# Exploring substitutions in a minibinder for Pcc1

The target is transcription factor Pcc1 from Ascodesmis nigricans.

Target sequence: MSAFPHALTVNIPLPSPRLASILSESLAVDEELSPHVHRTFETDDSTLVVRYSATTARMLRVSTNGVFESIKTLLETFQELDVDVLEKDHDA

Starting binder: MITKKEIEKMFRAFAAAQEEIKKHEGAAEVTITLNLEEGKTPTIEYREADEDEVKTIHIPIYN

A model of the two together, with the target as the first chain:
Amino acid sequence: MSAFPHALTVNIPLPSPRLASILSESLAVDEELSPHVHRTFETDDSTLVVRYSATTARMLRVSTNGVFESIKTLLETFQELDVDVLEKDHDA
Amino acid sequence: MITKKEIEKMFRAFAAAQEEIKKHEGAAEVTITLNLEEGKTPTIEYREADEDEVKTIHIPIYN
Repeated sequence: MSAFPHALTVNIPLPSPRLASILSESLAVDEELSPHVHRTFETDDSTLVVRYSATTARMLRVSTNGVFESIKTLLETFQELDVDVLEKDHDA
Repeated sequence: MITKKEIEKMFRAFAAAQEEIKKHEGAAEVTITLNLEEGKTPTIEYREADEDEVKTIHIPIYN
């Protein structure tokens, strides 16, 4: 009998393996607070792999919304911090 | 390096994924694969509880 009958996998391709790894490590710092959700973060080359399992579909949806918001914040932060470097690359 | 356009496409893909997760709350397994390539769309593979059939949906997220 599975304690977590609802499984979700999200494969998120990114432009580089470094960015995928940074996101994976940053997201993994968050502690799983609910006994109803298991989540893992892995990378496969440039793809961030997010895996969820949950006791209910509602908990799965809530947890997924949270991680998507976290990724959005991280990507916006990385873009802001790297703007000068990225703009230097664009000045070619 | 990630461009602003790639970030915007990813945010739209997240919104589409959230809607599809909501539509398929009864599914036992869901796999969502996002895509950053131009002209490519996210795919969703899902299997309902008590079914063997896996269904695939391609979702346009470009507006």

Nothing here is measured: all structures and effects on binding are a model's predictions.

## T33Q and L34G

What do glutamine and glycine do in the binder's first strand? The candidate ranks lower than the starting design, which remains the template, the best design so far. Q33 keeps the hydrogen bond to target N11, and G34 still pairs with that residue's backbone. Glycine, however, has no side chain to replace leucine against target I12, a plausible source of the loss.

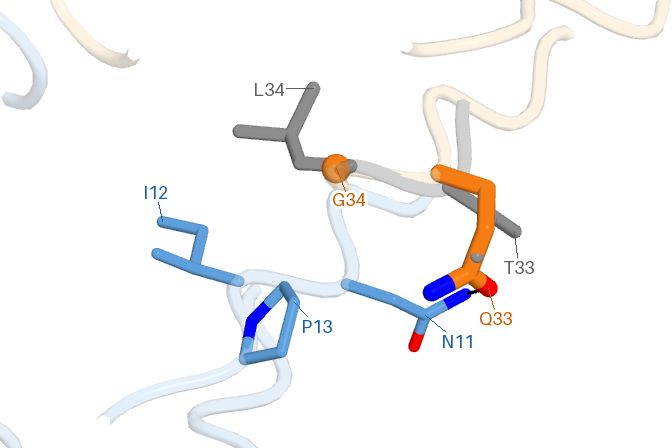
L34G and T33Q near target N11, I12 and P13, with old side chains gray, new ones orange and target residues blue. Each close-up shows one of several predicted models, with close polar atoms joined by dashes; the description keeps to bonds found in a majority of the models.

## Q18N, K22R, E25L and L34K

How do substitutions spread across the helix, the following loop and the first strand fare? Predicted affinity is far lower. In the template, binder Q18 hydrogen-bonds to target N65, binder K22 and E25 engage target R61, and binder L34 rests on target I12. The candidate cannot be placed reliably, so its new contacts are unknown.

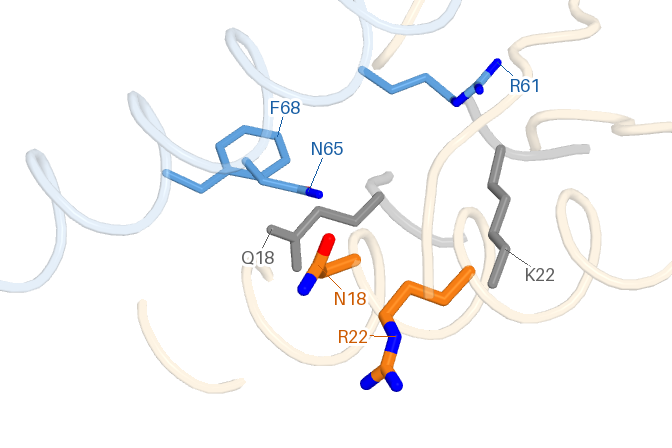
Q18N and K22R with target R61, N65 and F68.

## M1N, T3N, A27Y and I32V

What happens when three loop substitutions accompany a smaller strand residue? The modelled interface deteriorates. V32 preserves backbone pairing but loses isoleucine's packing against target L8 and V10, while N1 gives up methionine's contact with target L86. N3 and Y27 behave much like their predecessors, so reduced hydrophobic contact may be the cause.

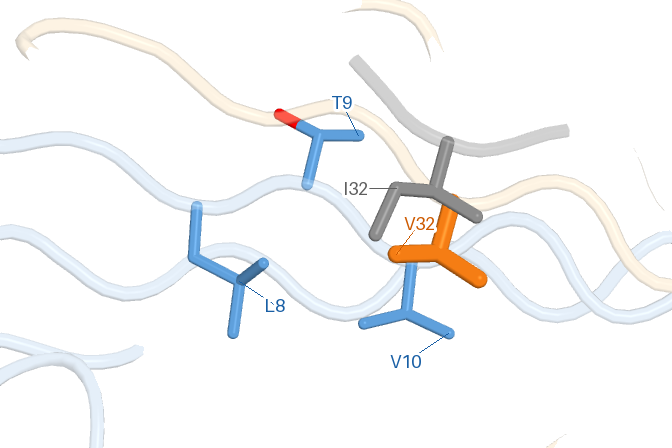
I32V beside target L8, T9 and V10.

## K5E, V30I, Y46V and A49E

Do these substitutions in the helix and first two strands matter? The ranking is essentially unchanged, and the template stays. Binder positions 5, 46 and 49 have no lasting contact with the target before or after. I30, like valine, pairs with the backbone of target A7 and T9 and leans on target L8.

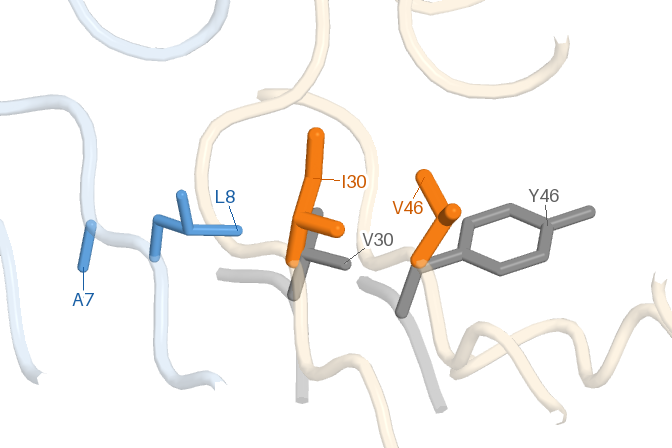
V30I and Y46V, shown with target A7 and L8.

## F14H, E25Q, A27V and I32L

How does a histidine in the helix fare alongside loop and strand changes? The candidate underperforms in silico. Binder F14 lies against target I12, F68, I71 and K72, a largely hydrophobic patch. The more polar histidine retains only F68 from that group and hydrogen-bonds to target N65. Meanwhile, Q25 loses the salt bridge to target R61, V27 the backbone bond to target H6, and L32 the contact with target L8. Any of these could contribute.

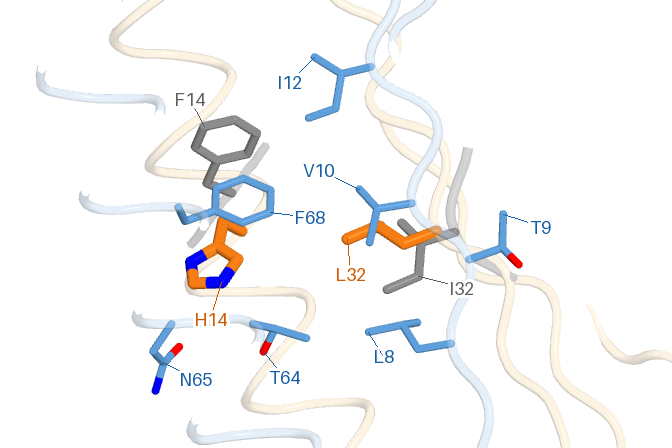
I32L and F14H among target L8, V10, I12, N65 and F68.

## M1S and A17I

What comes of a smaller first residue and a larger one in the helix? The modelled interface improves, and this candidate becomes the template. Binder A17 only grazes target F68, whereas isoleucine is long enough to pack against the aromatic side chain. S1 loses most of the contact with target L86. That makes A17I the likelier contributor, although it is not tested alone.

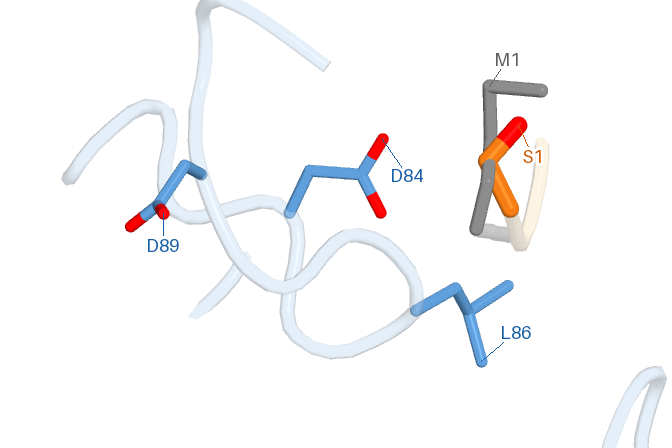
M1S with target D84, L86 and D89.

## F11H and V30I

What does a polar ring at helix position 11 do, paired with isoleucine in the strand? Predicted affinity holds level, and neither substitution is kept. Histidine preserves phenylalanine's packing against target K72 and E76 and adds a hydrogen bond to the latter. These charged neighbors may explain why polarity is tolerated here. I30 repeats valine's contacts.

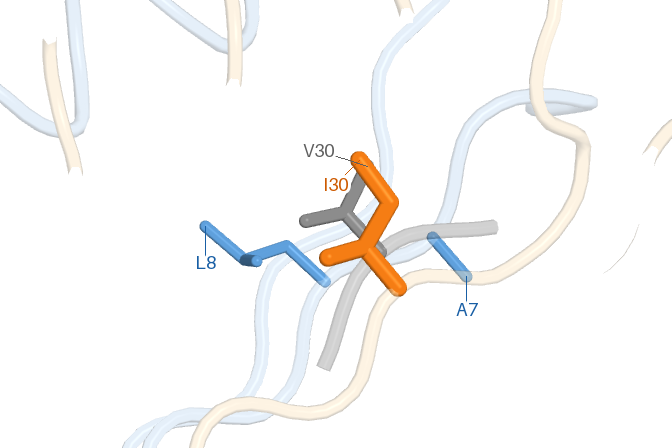
V30I next to target A7 and L8.

## E6Y, I21V, V30E and L34F

How does the binder respond to two new aromatics, a valine and a glutamate? It ranks far lower, despite some added contacts. Y6 reaches the target's P13 to P15 loop, F34 meets target V10, I12, P13 and F68, and V21 stays on target R61. But E30 loses valine's packing against target L8, and binder I2 leaves target P15 and L75. Charge at a hydrophobic site could be costly, as could accommodating the larger rings.

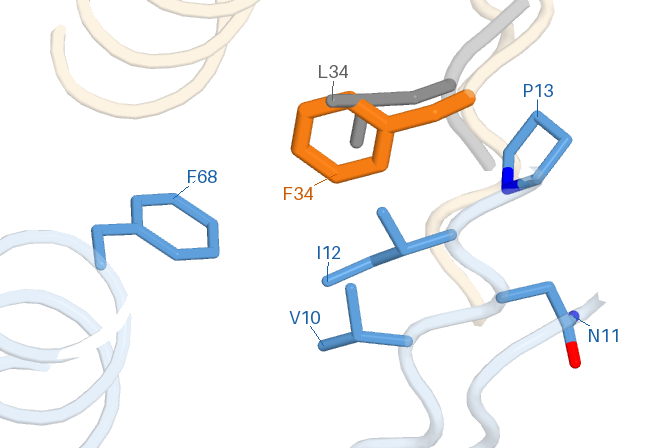
L34F among target V10, N11, I12, P13 and F68.

## S1Q, F14Y, I17L and L34A

What follows from two conservative helix swaps, a new first residue and a strand alanine? The modelled interface deteriorates sharply. Y14, with its added hydroxyl, hydrogen-bonds to target N65 and loses target I71 and K72. L17 fails to hold isoleucine's contact with target F68, suggesting that side-chain shape matters there. Q1 and A34 keep the template's contacts, which points tentatively to the helix.

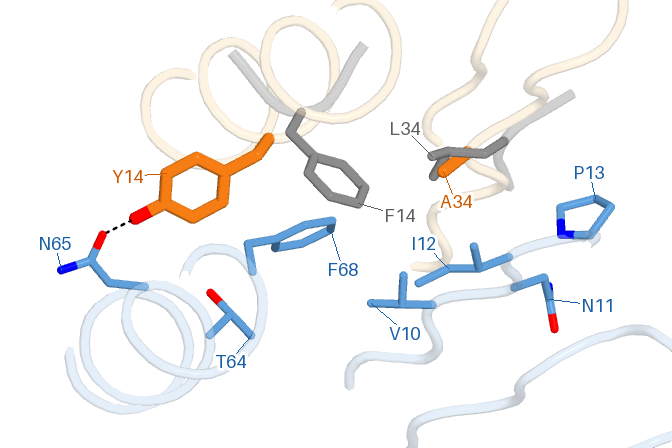
F14Y and L34A with target N11, I12, N65 and F68.

## I21L and A28S

Does it matter if position 21 branches differently and the nearby loop gains a serine? Predicted affinity is higher, and both substitutions enter the template. Leucine keeps the helix's contact with target R61 and also reaches target T64, perhaps fitting that surface better. S28 makes the same backbone bond to target A7 as alanine. Their separate contributions are unknown.

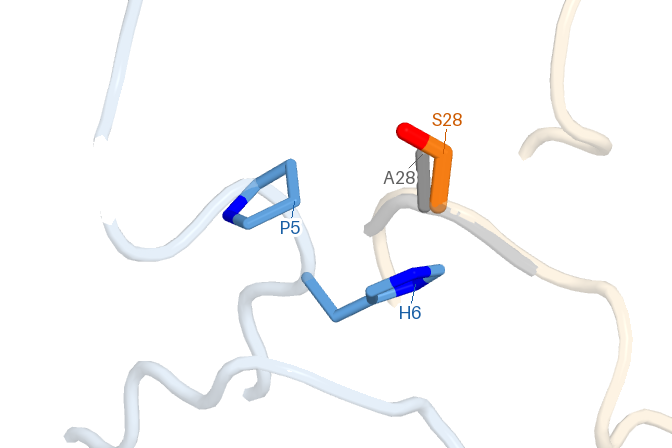
A28S beside target P5 and H6.

## F11Y and A27T

What do new hydroxyl groups in the helix and loop bring? The candidate ranks lower. Binder F11 spans target K72, L75 and E76, but tyrosine holds only the first of these. T27 retains the backbone bond to target H6, so reduced packing along the target helix is the more visible explanation.

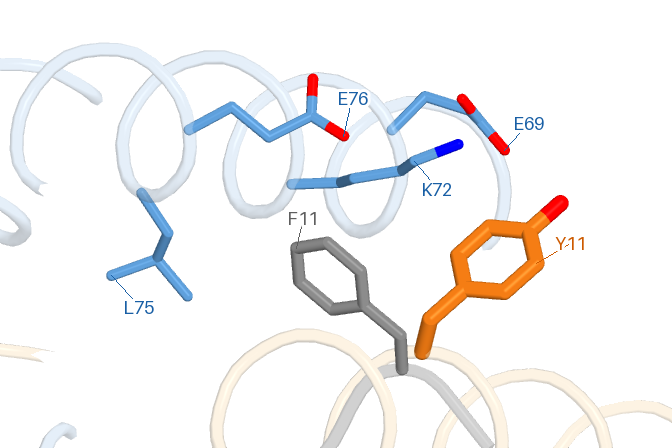
F11Y with target E69, K72, L75 and E76.

## I2K, L21F, T31D and L36K

How do three charges and an aromatic ring affect the design? It performs about the same in silico, leaving the template in place. F21 adds target L60 to leucine's contacts, D31 hydrogen-bonds to target N11, and K36 bonds to the backbone of target L14. Against that, K2 abandons target P15 and L19, and binder E25 loses its salt bridge. The gains and losses may cancel.

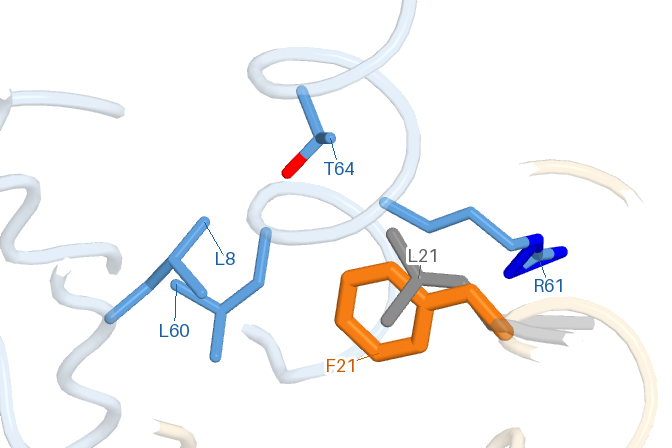
L21F among target L8, L60, R61 and T64.

## F11H and T33N

What if histidine at position 11 comes with asparagine in the strand? The ranking hardly moves, and the pair is not carried forward. H11 trades packing against target L75 for a hydrogen bond to target E76. N33 keeps threonine's hydrogen bond to target N11 without its packing, apparently at little cost.

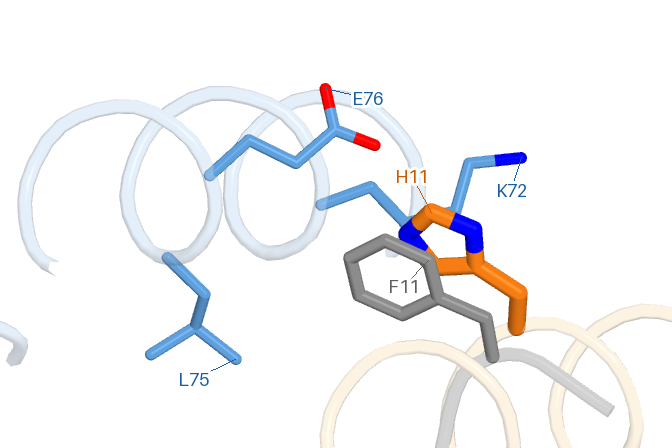
F11H beside target K72, L75 and E76.

## V30I, T33N, N35I and I57E

What do four substitutions confined to the strands do? The candidate outperforms the template in silico and replaces it. Direct contacts do not explain why: I30 and N33 add none, I35 loses a faint touch on target P13, and position 57 stays off the interface. Elsewhere, binder I2, M10 and F14 gain packing against target L75, L14 and I12, respectively, while binder F11 and Q18 lose some contacts. The benefit may be indirect.

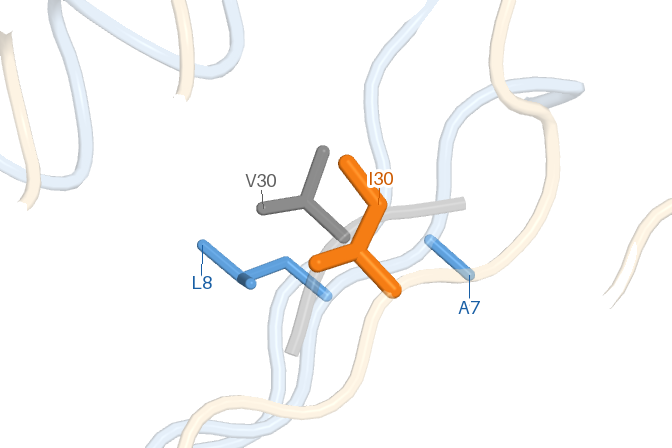
V30I with target A7 and L8.

## K5E and L34I

How does a charge reversal in the helix combine with a leucine isomer in the strand? Predicted affinity is lower, and the contacts offer no explanation. I34 retains the backbone bond to target N11 and packing against target I12 and P13, while position 5 has no steady partner. K5E appears earlier in a neutral candidate, which casts suspicion on L34I without settling the matter.

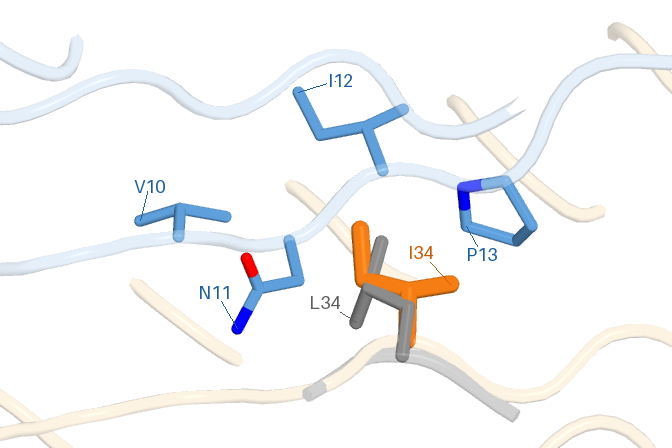
L34I near target V10, N11, I12 and P13.

## F11V and F14R

What happens when valine and arginine replace the helix's phenylalanines? The modelled interface deteriorates. The shorter V11 keeps target K72 but loses target E76. R14 stays on target F68 and gains a salt bridge to target E69 and a hydrogen bond to target N65, yet leaves target I12 and I71. The polar gains seem not to repay the lost packing.

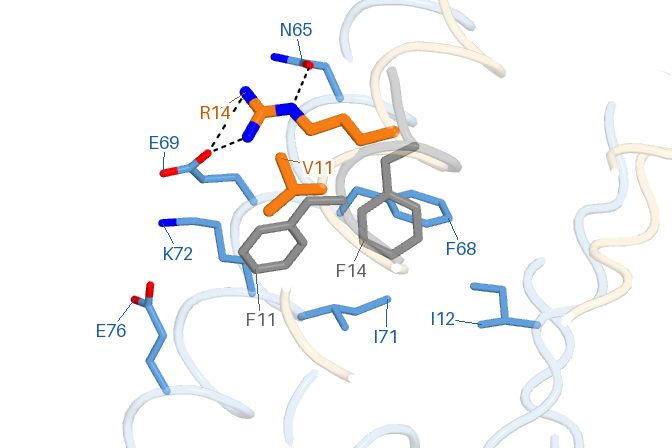
F14R and F11V with target I12, N65, F68, E69, I71, K72 and E76.

## What Pcc1 wants from a binder

The best design carries M1S, A17I, I21L, A28S, V30I, T33N, N35I and I57E. It ranks far higher than the start, and its interface is predicted with confidence.

Final binder: SITKKEIEKMFRAFAAIQEELKKHEGASEITINLILEEGKTPTIEYREADEDEVKTEHIPIYN

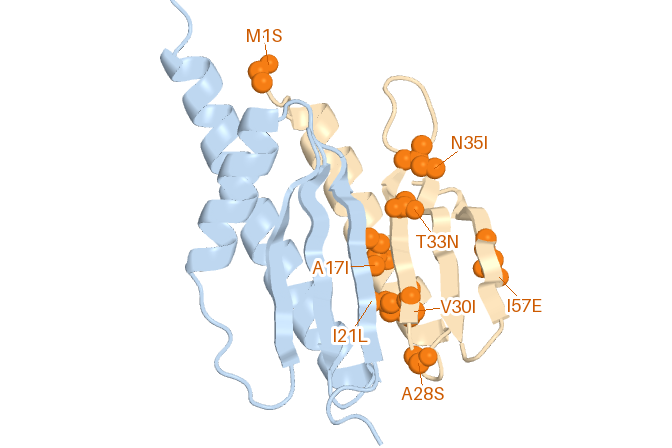
The final complex, with the target pale blue, the binder pale orange and side chains that differ from the start as orange spheres.

The predictions favor a binder that pairs its backbone with target A7, T9 and N11 and lays a helix against the target's helix. Because substitutions come in groups, preferences at single positions remain inferences.

Along the binder strand, they favor valine or isoleucine at 30 and isoleucine at 32 against target L8, threonine or asparagine at 33 to hydrogen-bond with target N11, and leucine at 34 beside target I12. Every candidate replacing that leucine ranks lower.

On the binder helix, they favor phenylalanine at 14 and isoleucine at 17 around target F68, with leucine, or possibly phenylalanine, at 21 against target R61. Position 11 accepts phenylalanine or histidine, both of which reach target K72 and E76. Binder I2, I7 and M10 add hydrophobic packing at one end of the helix, and binder E25 forms a salt bridge with target R61 at the other.

The predictions argue against polar groups at binder position 14, charge at 30, a smaller side chain at 32, and tyrosine or valine at 11. Above all, they caution against giving up hydrophobic packing near target F68 and I71 to gain a hydrogen bond.